User: A methionine lies among the strands of this site on a bacterial TOBE domain-containing protein, with valines and glutamates nearby. What suits such a surface?

Target: MELLSTEEAAGYLRLHIKRVQALARAGRLPGRRVGRKWLFDRRDLEELLGRPRSRIEPVAGLDLSARNQLRGTIVSVAVEGVMAEVRIRIGEQELVSVITRGSAERLRLAAGDEVIAVIKSTEIMIGREPGAA

Starting minibinder: MSRRERLRKYTNLLAMEIQELAEEGNEEGKDIWDNLGNYVFWADDESYFYFFKFLYEFVKKYRPNSERFKKAKEGYEILKKEILQ

Modelled complex:
């Protein structure tokens, strides 16, 4: 596994360092934050560069123009009445998305599926752990 | 019934009210309903409770006297104590 710094990733992608940082913070590049640094797996960057432009089917008609896209794997889908709870593993963490039951059915979501969690940037809240900062 | 099952059940009651509000032409309700999957959160009960609280406050504004809301309100008060203390 070859890990690249922001500077190395910038050279590899032929982007400015600030742009790589902005893309990483926005979830547009597959990177990991370790302390104050971003690290990028070269294989993930190679996959990104070689991939055809993906088409992401919006949930509930979402405008994708200012969005974060997190690649993950569905852990479970739990239907409850008019909604579906979708649990997604992204790297070492798990997220939950609650969508309409109809959306889950249209997307044919099932455990094990590779998906992209799309998060509108204005819906992300930043908090700080008490005492840790 | 587990805490997560209760969270799902009460949240569904609120989602049903939001669906109806959207069908009736409530623009805020339509926005929430059409964008439901945009409310992504960590897979823990506290994070889920804050999502539940978000829907709860919206439905409280428009349908405070509905039977589904009254049931969700009971769950809200109990779950708030259990999760946030």
């Amino acid at each position: 596994m070859e890990l690249l710094s922001t500077e190395e990733a910038a050279g590899y992608l032929r982007l400015h360092i600030k742009r790589v940082q902005a893309l990483a913070r926005a979830g547009r590049l597959p990177g990991r934050r370790v302390g104050r640094k971003w690290l990028f797996d070269r294989r993930d960057l190679e996959e990104l560069l070689g991939r055809p432009r993906s088409r992401i089917e919006p949930v509930a008609g979402l405008d994708l123009s200012a969005r974060n896209q997190l690649r993950g794997t569905i852990v479970s889908v739990a239907v409850e009445g008019v909604m579906a709870e979708v649990r997604i593993r992204i790297g070492e963490q798990e997220l939950v998305s609650v969508i309409t039951r109809g959306s889950a059915e249209r997307l044919r979501l099932a455990a094990g599926d590779e998906v992209i969690a799309v998060i509108k940037s204005t819906e992300i809240m930043i908090g700080r752990e008490p005492g840790a900062a | 019934m587990s805490r997560r099952e209760r969270l799902r059940k009460y949240t569904n009651l609120l989602a049903m009210e939001i669906q109806e509000l959207a069908e009736e032409g409530n623009e805020e309700g339509k926005d929430i309903w059409d964008n439901l999957g945009n409310y992504v959160f960590w897979a823990d009960d506290e994070s889920y409770f804050y999502f539940f609280k978000f829907l709860y406050e919206f439905v409280k504004k428009y349908r405070p006297n509905s039977e589904r809301f009254k049931k969700a309100k009971e769950g809200y008060e109990i779950l708030k104590k259990e999760i946030l203390q």

Expert: Every structure and outcome here comes from computation, not from measurement. Each candidate pairs two binder substitutions, so their separate effects remain uncertain.

User: Binder R4 forms a salt bridge with target E85, and A15 grazes target V82. True or false: R to Y at position 4 with A to R at position 15 weakens binding.

Expert: True, predicted binding is far weaker. No reliable pose emerges, though losing the salt bridge may contribute. The starting sequence remains the working design.

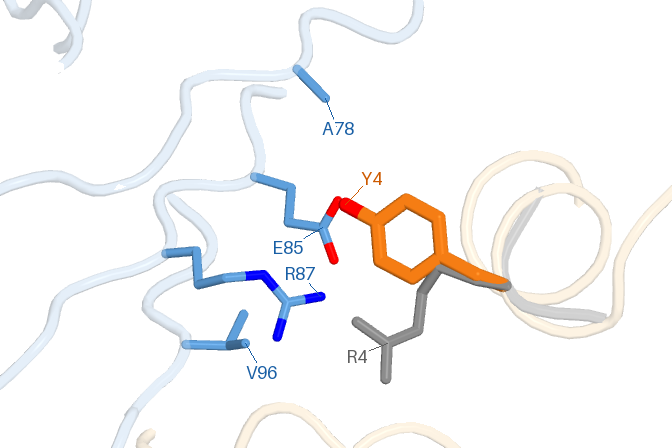
R to Y at position 4, overlaid on the earlier pose near target E85 and R87, with old side chain gray, new orange and target blue. Only one of the repeated predictions is pictured each time, with dashes for its possible hydrogen bonds; the description keeps to bonds found in a majority of the models.

User: Binder F41 contacts target V96 and V98, while A43 shares a backbone hydrogen bond with target E94. Predict the consequence of F to L at position 41 with A to P at position 43.

Expert: Probably much stronger engagement, making this the working design. L41 keeps a backbone bond to target V96. P43 rests against target E94 without the hydrogen bond; proline may compensate by stiffening the loop.

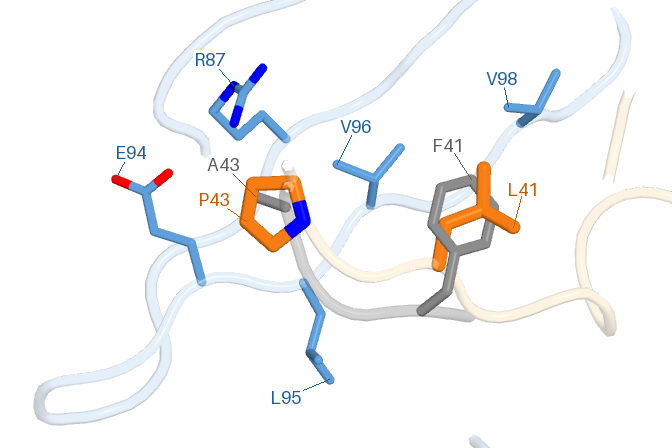
F to L at position 41 and A to P at position 43, near target E94, V96 and V98.

User: Binder D34 has no steady contact, and L41 holds target V96. Does D to N at position 34 with L to V at position 41 favor binding or disfavor it?

Expert: Disfavors it, in the prediction. The contacts are unchanged and don't explain why.

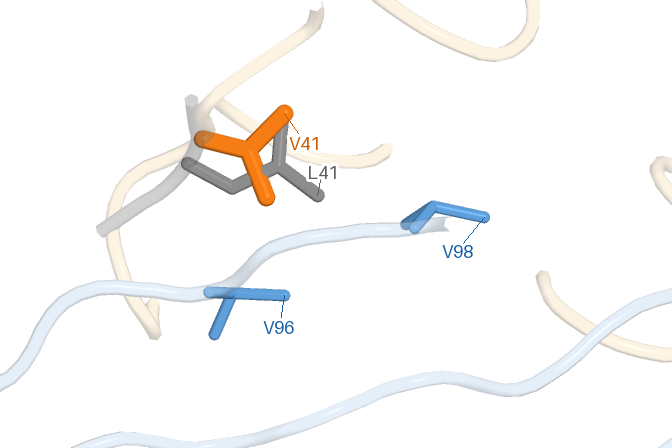
L to V at position 41, beside target V96 and V98.

User: Binder A15 touches target M83, and G37's backbone bonds to target S97. True or false: A to V at position 15 with G to S at position 37 weakens binding.

Expert: True, it is predicted to weaken. V15 now meets target V82, and S37 trades the bond for contact with target I99. The loop may need glycine's flexibility.

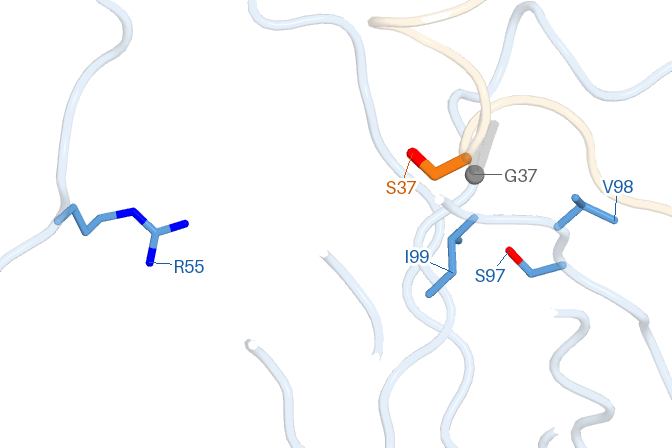
G to S at position 37, near target S97 and I99.

User: Binder K9 brushes target E80, and P43 lies against target E94. Predict the consequence of K to E at position 9 with P to K at position 43.

Expert: Probably much weaker engagement. E9 puts negative charge beside target E80, and K43 only skims the surface. Repulsion and a looser loop are plausible causes.

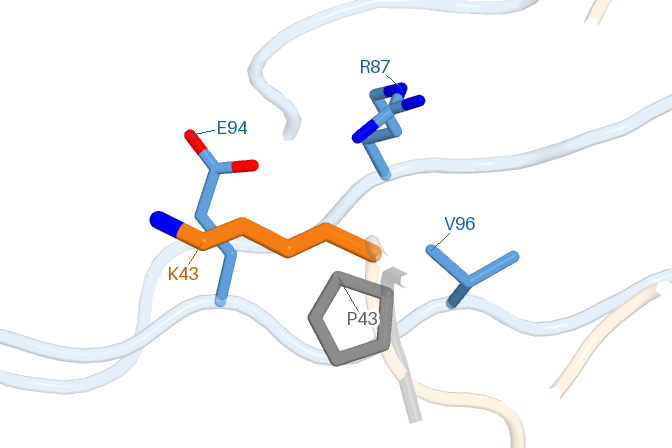
P to K at position 43, near target R87 and E94, with the old binder overlaid.

User: Binder R8 lies along target A78 and E80 and pairs with target E85; F51 contacts target V98. Does R to W at position 8 with F to I at position 51 favor binding or disfavor it?

Expert: Strongly disfavors it, with no dependable pose predicted. Losing a charge pair and aromatic packing could both matter.

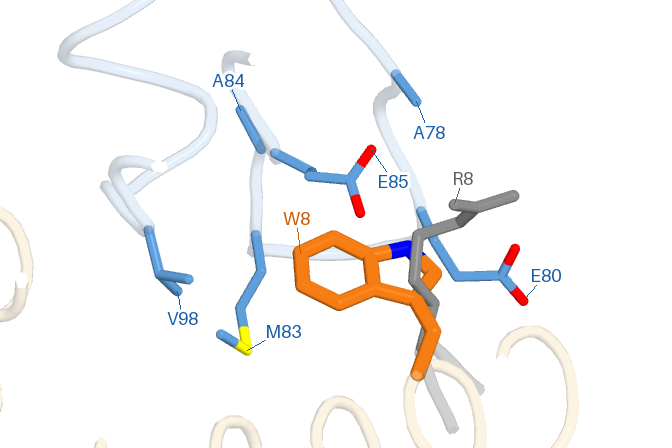
R to W at position 8, near target A78, E80 and E85.

User: Binder R4 and R8 both pair with target E85. True or false: R to E at position 4 with R to G at position 8 weakens binding.

Expert: True, computed binding falls sharply, and the pose is uncertain. Removing two positive charges and adding a negative one probably suits this acidic patch poorly.

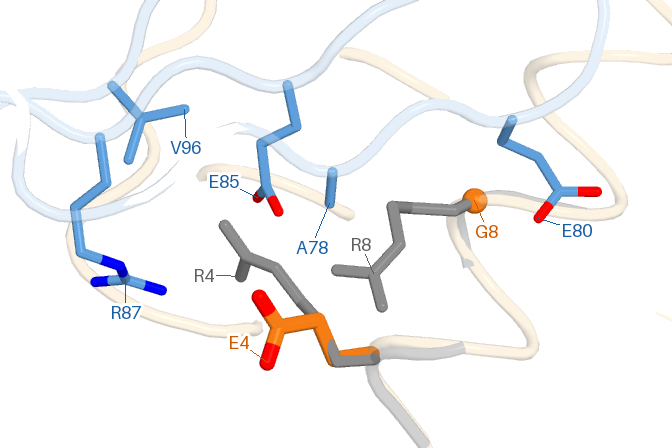
R to E at position 4 and R to G at position 8, overlaid on the earlier pose near target E85.

User: Binder K9 grazes target E80; N12 touches target E80 and G81 and bonds to target V82's backbone. Predict the consequence of K to S at position 9 with N to D at position 12.

Expert: Probably much weaker engagement. The pose shifts, and D12 bonds to the backbone of target G81, V82 and M83. Extra negative charge near target E80 may outweigh those bonds.

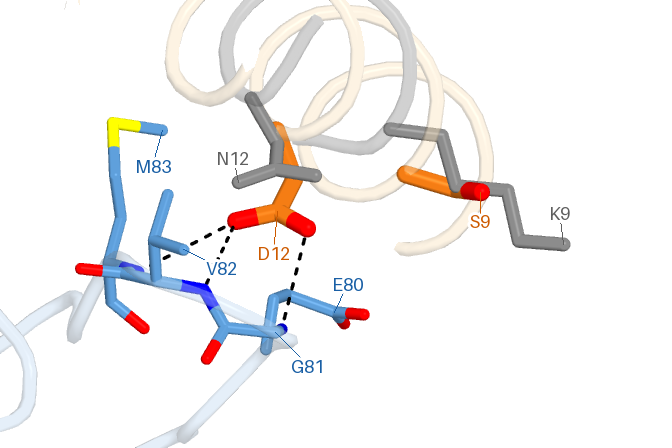
K to S at position 9 and N to D at position 12, beside target E80 through M83.

User: Binder N35 skims target K120, and V40 nestles against target L95 and I119. Does N to F at position 35 with V to S at position 40 favor binding or disfavor it?

Expert: Disfavors it heavily in the model, which cannot place the binder reliably. Polar serine is probably a poor partner for those hydrophobic residues.

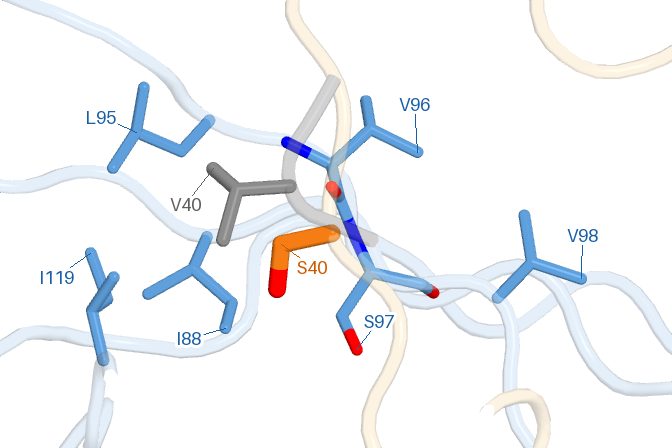
V to S at position 40, overlaid on the earlier pose near target L95 and I119.

User: Binder T11 contacts target M83, and Y39 brushes target V96 through V98. True or false: T to V at position 11 with Y to R at position 39 weakens binding.

Expert: False, predicted binding strengthens, and this becomes the working design. Neither new residue makes much contact, so the benefit may be indirect: binder K9 gains a salt bridge to target E80, and binder G37 a backbone bond to target V98.

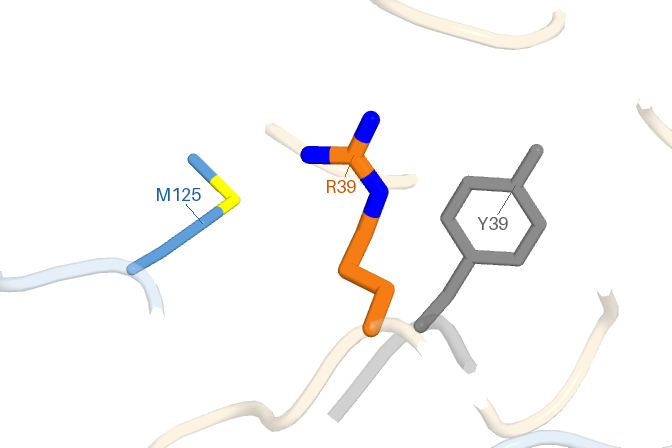
Y to R at position 39, with target M125.

User: Binder K9 has that bridge, and W33 covers target V82 and T100. Predict the consequence of K to F at position 9 with W to V at position 33.

Expert: Probably much weaker engagement. F9 cannot form the bridge, and V33 makes no steady contact, presumably being too short.

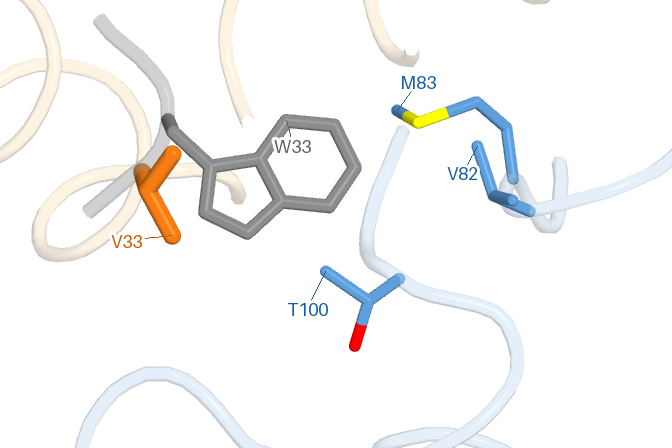
W to V at position 33, near target V82 and T100.

User: Binder R4 pairs with target E85, and L36 touches target M83. Does R to K at position 4 with L to A at position 36 favor binding or disfavor it?

Expert: Greatly disfavors it, as modelled. K4 loses the bridge but stays near positive target R87, while A36 meets target I99 instead. Both positions may need the longer side chain.

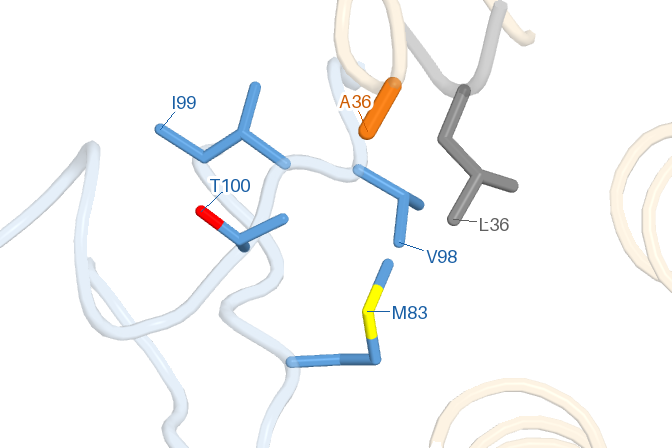
L to A at position 36, near target M83 and I99.

User: Binder L41 sits against target V96; E46 has no steady contact. True or false: L to A at position 41 with E to H at position 46 weakens binding.

Expert: True, expected binding is far weaker. A41 keeps its backbone bond but loses the packing, and binder V40 leaves target L95, suggesting this loop needs hydrophobic bulk.

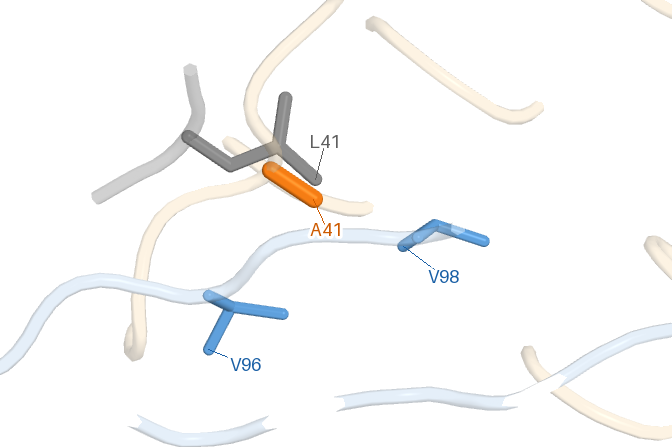
L to A at position 41, near target V96 and V98, with the old binder overlaid.

User: Binder L36 and F51 touch target M83 and V98, respectively. Predict the consequence of L to R at position 36 with F to L at position 51.

Expert: Probably much weaker engagement. L51 still reaches target V98, but R36 leaves target M83 and only grazes target A60 and K120. Charge likely fits this nonpolar spot badly.

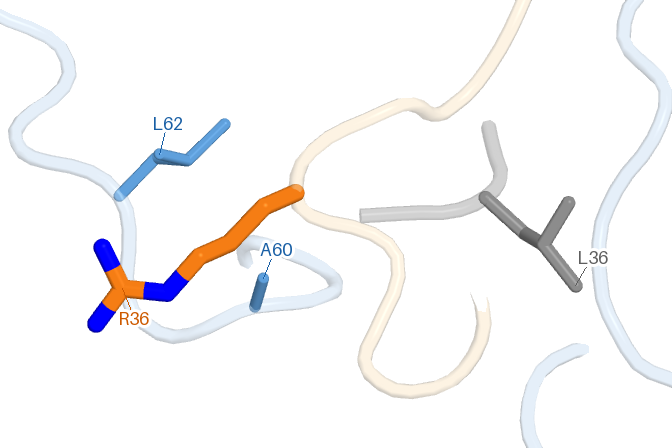
L to R at position 36, near target A60 and L62, with the old binder overlaid.

User: Binder W42 rests on target Q93 and L95; E57 lacks steady contact. Does W to H at position 42 with E to N at position 57 favor binding or disfavor it?

Expert: Favors it in the prediction, so both enter the working design. H42 merely brushes target V96, which binder P43 now contacts, and N57 has no steady partner. These contacts don't readily explain the gain.

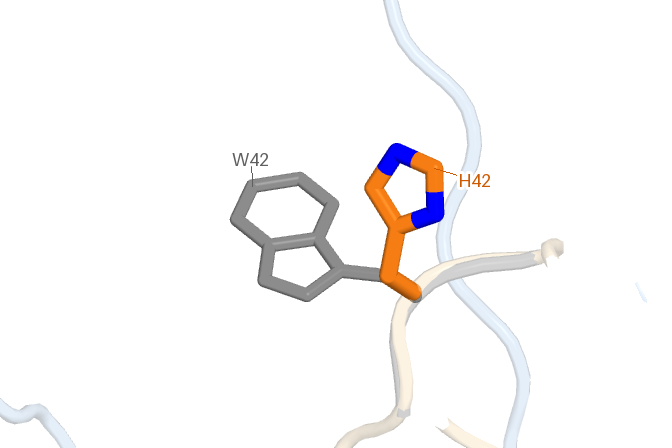
W to H at position 42, with the old binder overlaid and no target residue close enough to draw.

User: Binder R8 still pairs with target E85, and N38 grazes target K120 and E123. True or false: R to L at position 8 with N to G at position 38 weakens binding.

Expert: True, modelled binding drops steeply. L8 touches target A78, E80 and E85, but the pose shifts and both bridges to target E85 vanish. Packing alone apparently cannot replace the charge.

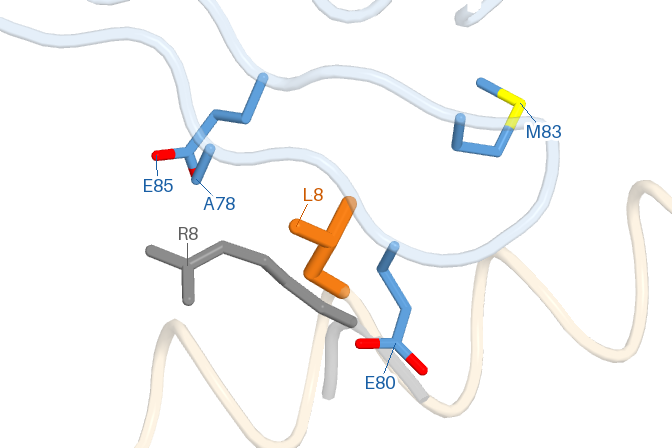
R to L at position 8, near target A78, E80 and E85.

User: Binder L41 contacts target V96, and Y48 target E85. Predict the consequence of L to F at position 41 with Y to M at position 48.

Expert: Probably no real change in engagement, so the working design stands. The pose shifts and both new residues reach target V98, perhaps offsetting the lost contact with target E85.

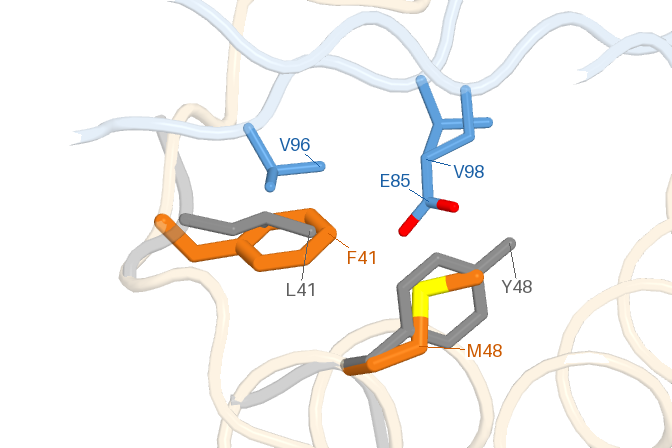
L to F at position 41 and Y to M at position 48, near target E85, V96 and V98, with the old binder overlaid.

User: Which design comes out best, and what does this target want?

Expert: The working design, carrying V11, R39, L41, H42, P43 and N57, is predicted to bind far better than the start: MSRRERLRKYVNLLAMEIQELAEEGNEEGKDIWDNLGNRVLHPDDESYFYFFKFLYNFVKKYRPNSERFKKAKEGYEILKKEILQ

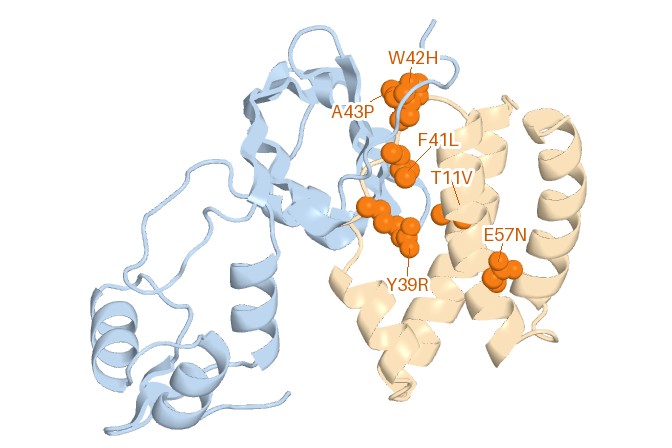
The final complex, with target pale blue, binder pale orange and changed side chains as orange spheres.

The predictions favor binder arginines at 4 and 8 facing target E85, with K9 and neutral N12 beside target E80. They favor hydrophobic bulk at binder W33, L36 and F51 over target V82, M83 and V98. In the binder's loop, they favor G37 and L41 bonding to the target's strand backbone, V40 against target L95 and I119, and proline at 43; phenylalanine also seems tolerable at 41.

Candidates fare worse in the predictions when they put acids near target E80, remove either arginine, shrink binder positions 33, 36 or 41, or make 36 or 40 polar. Each of these preferences is inferred from paired substitutions.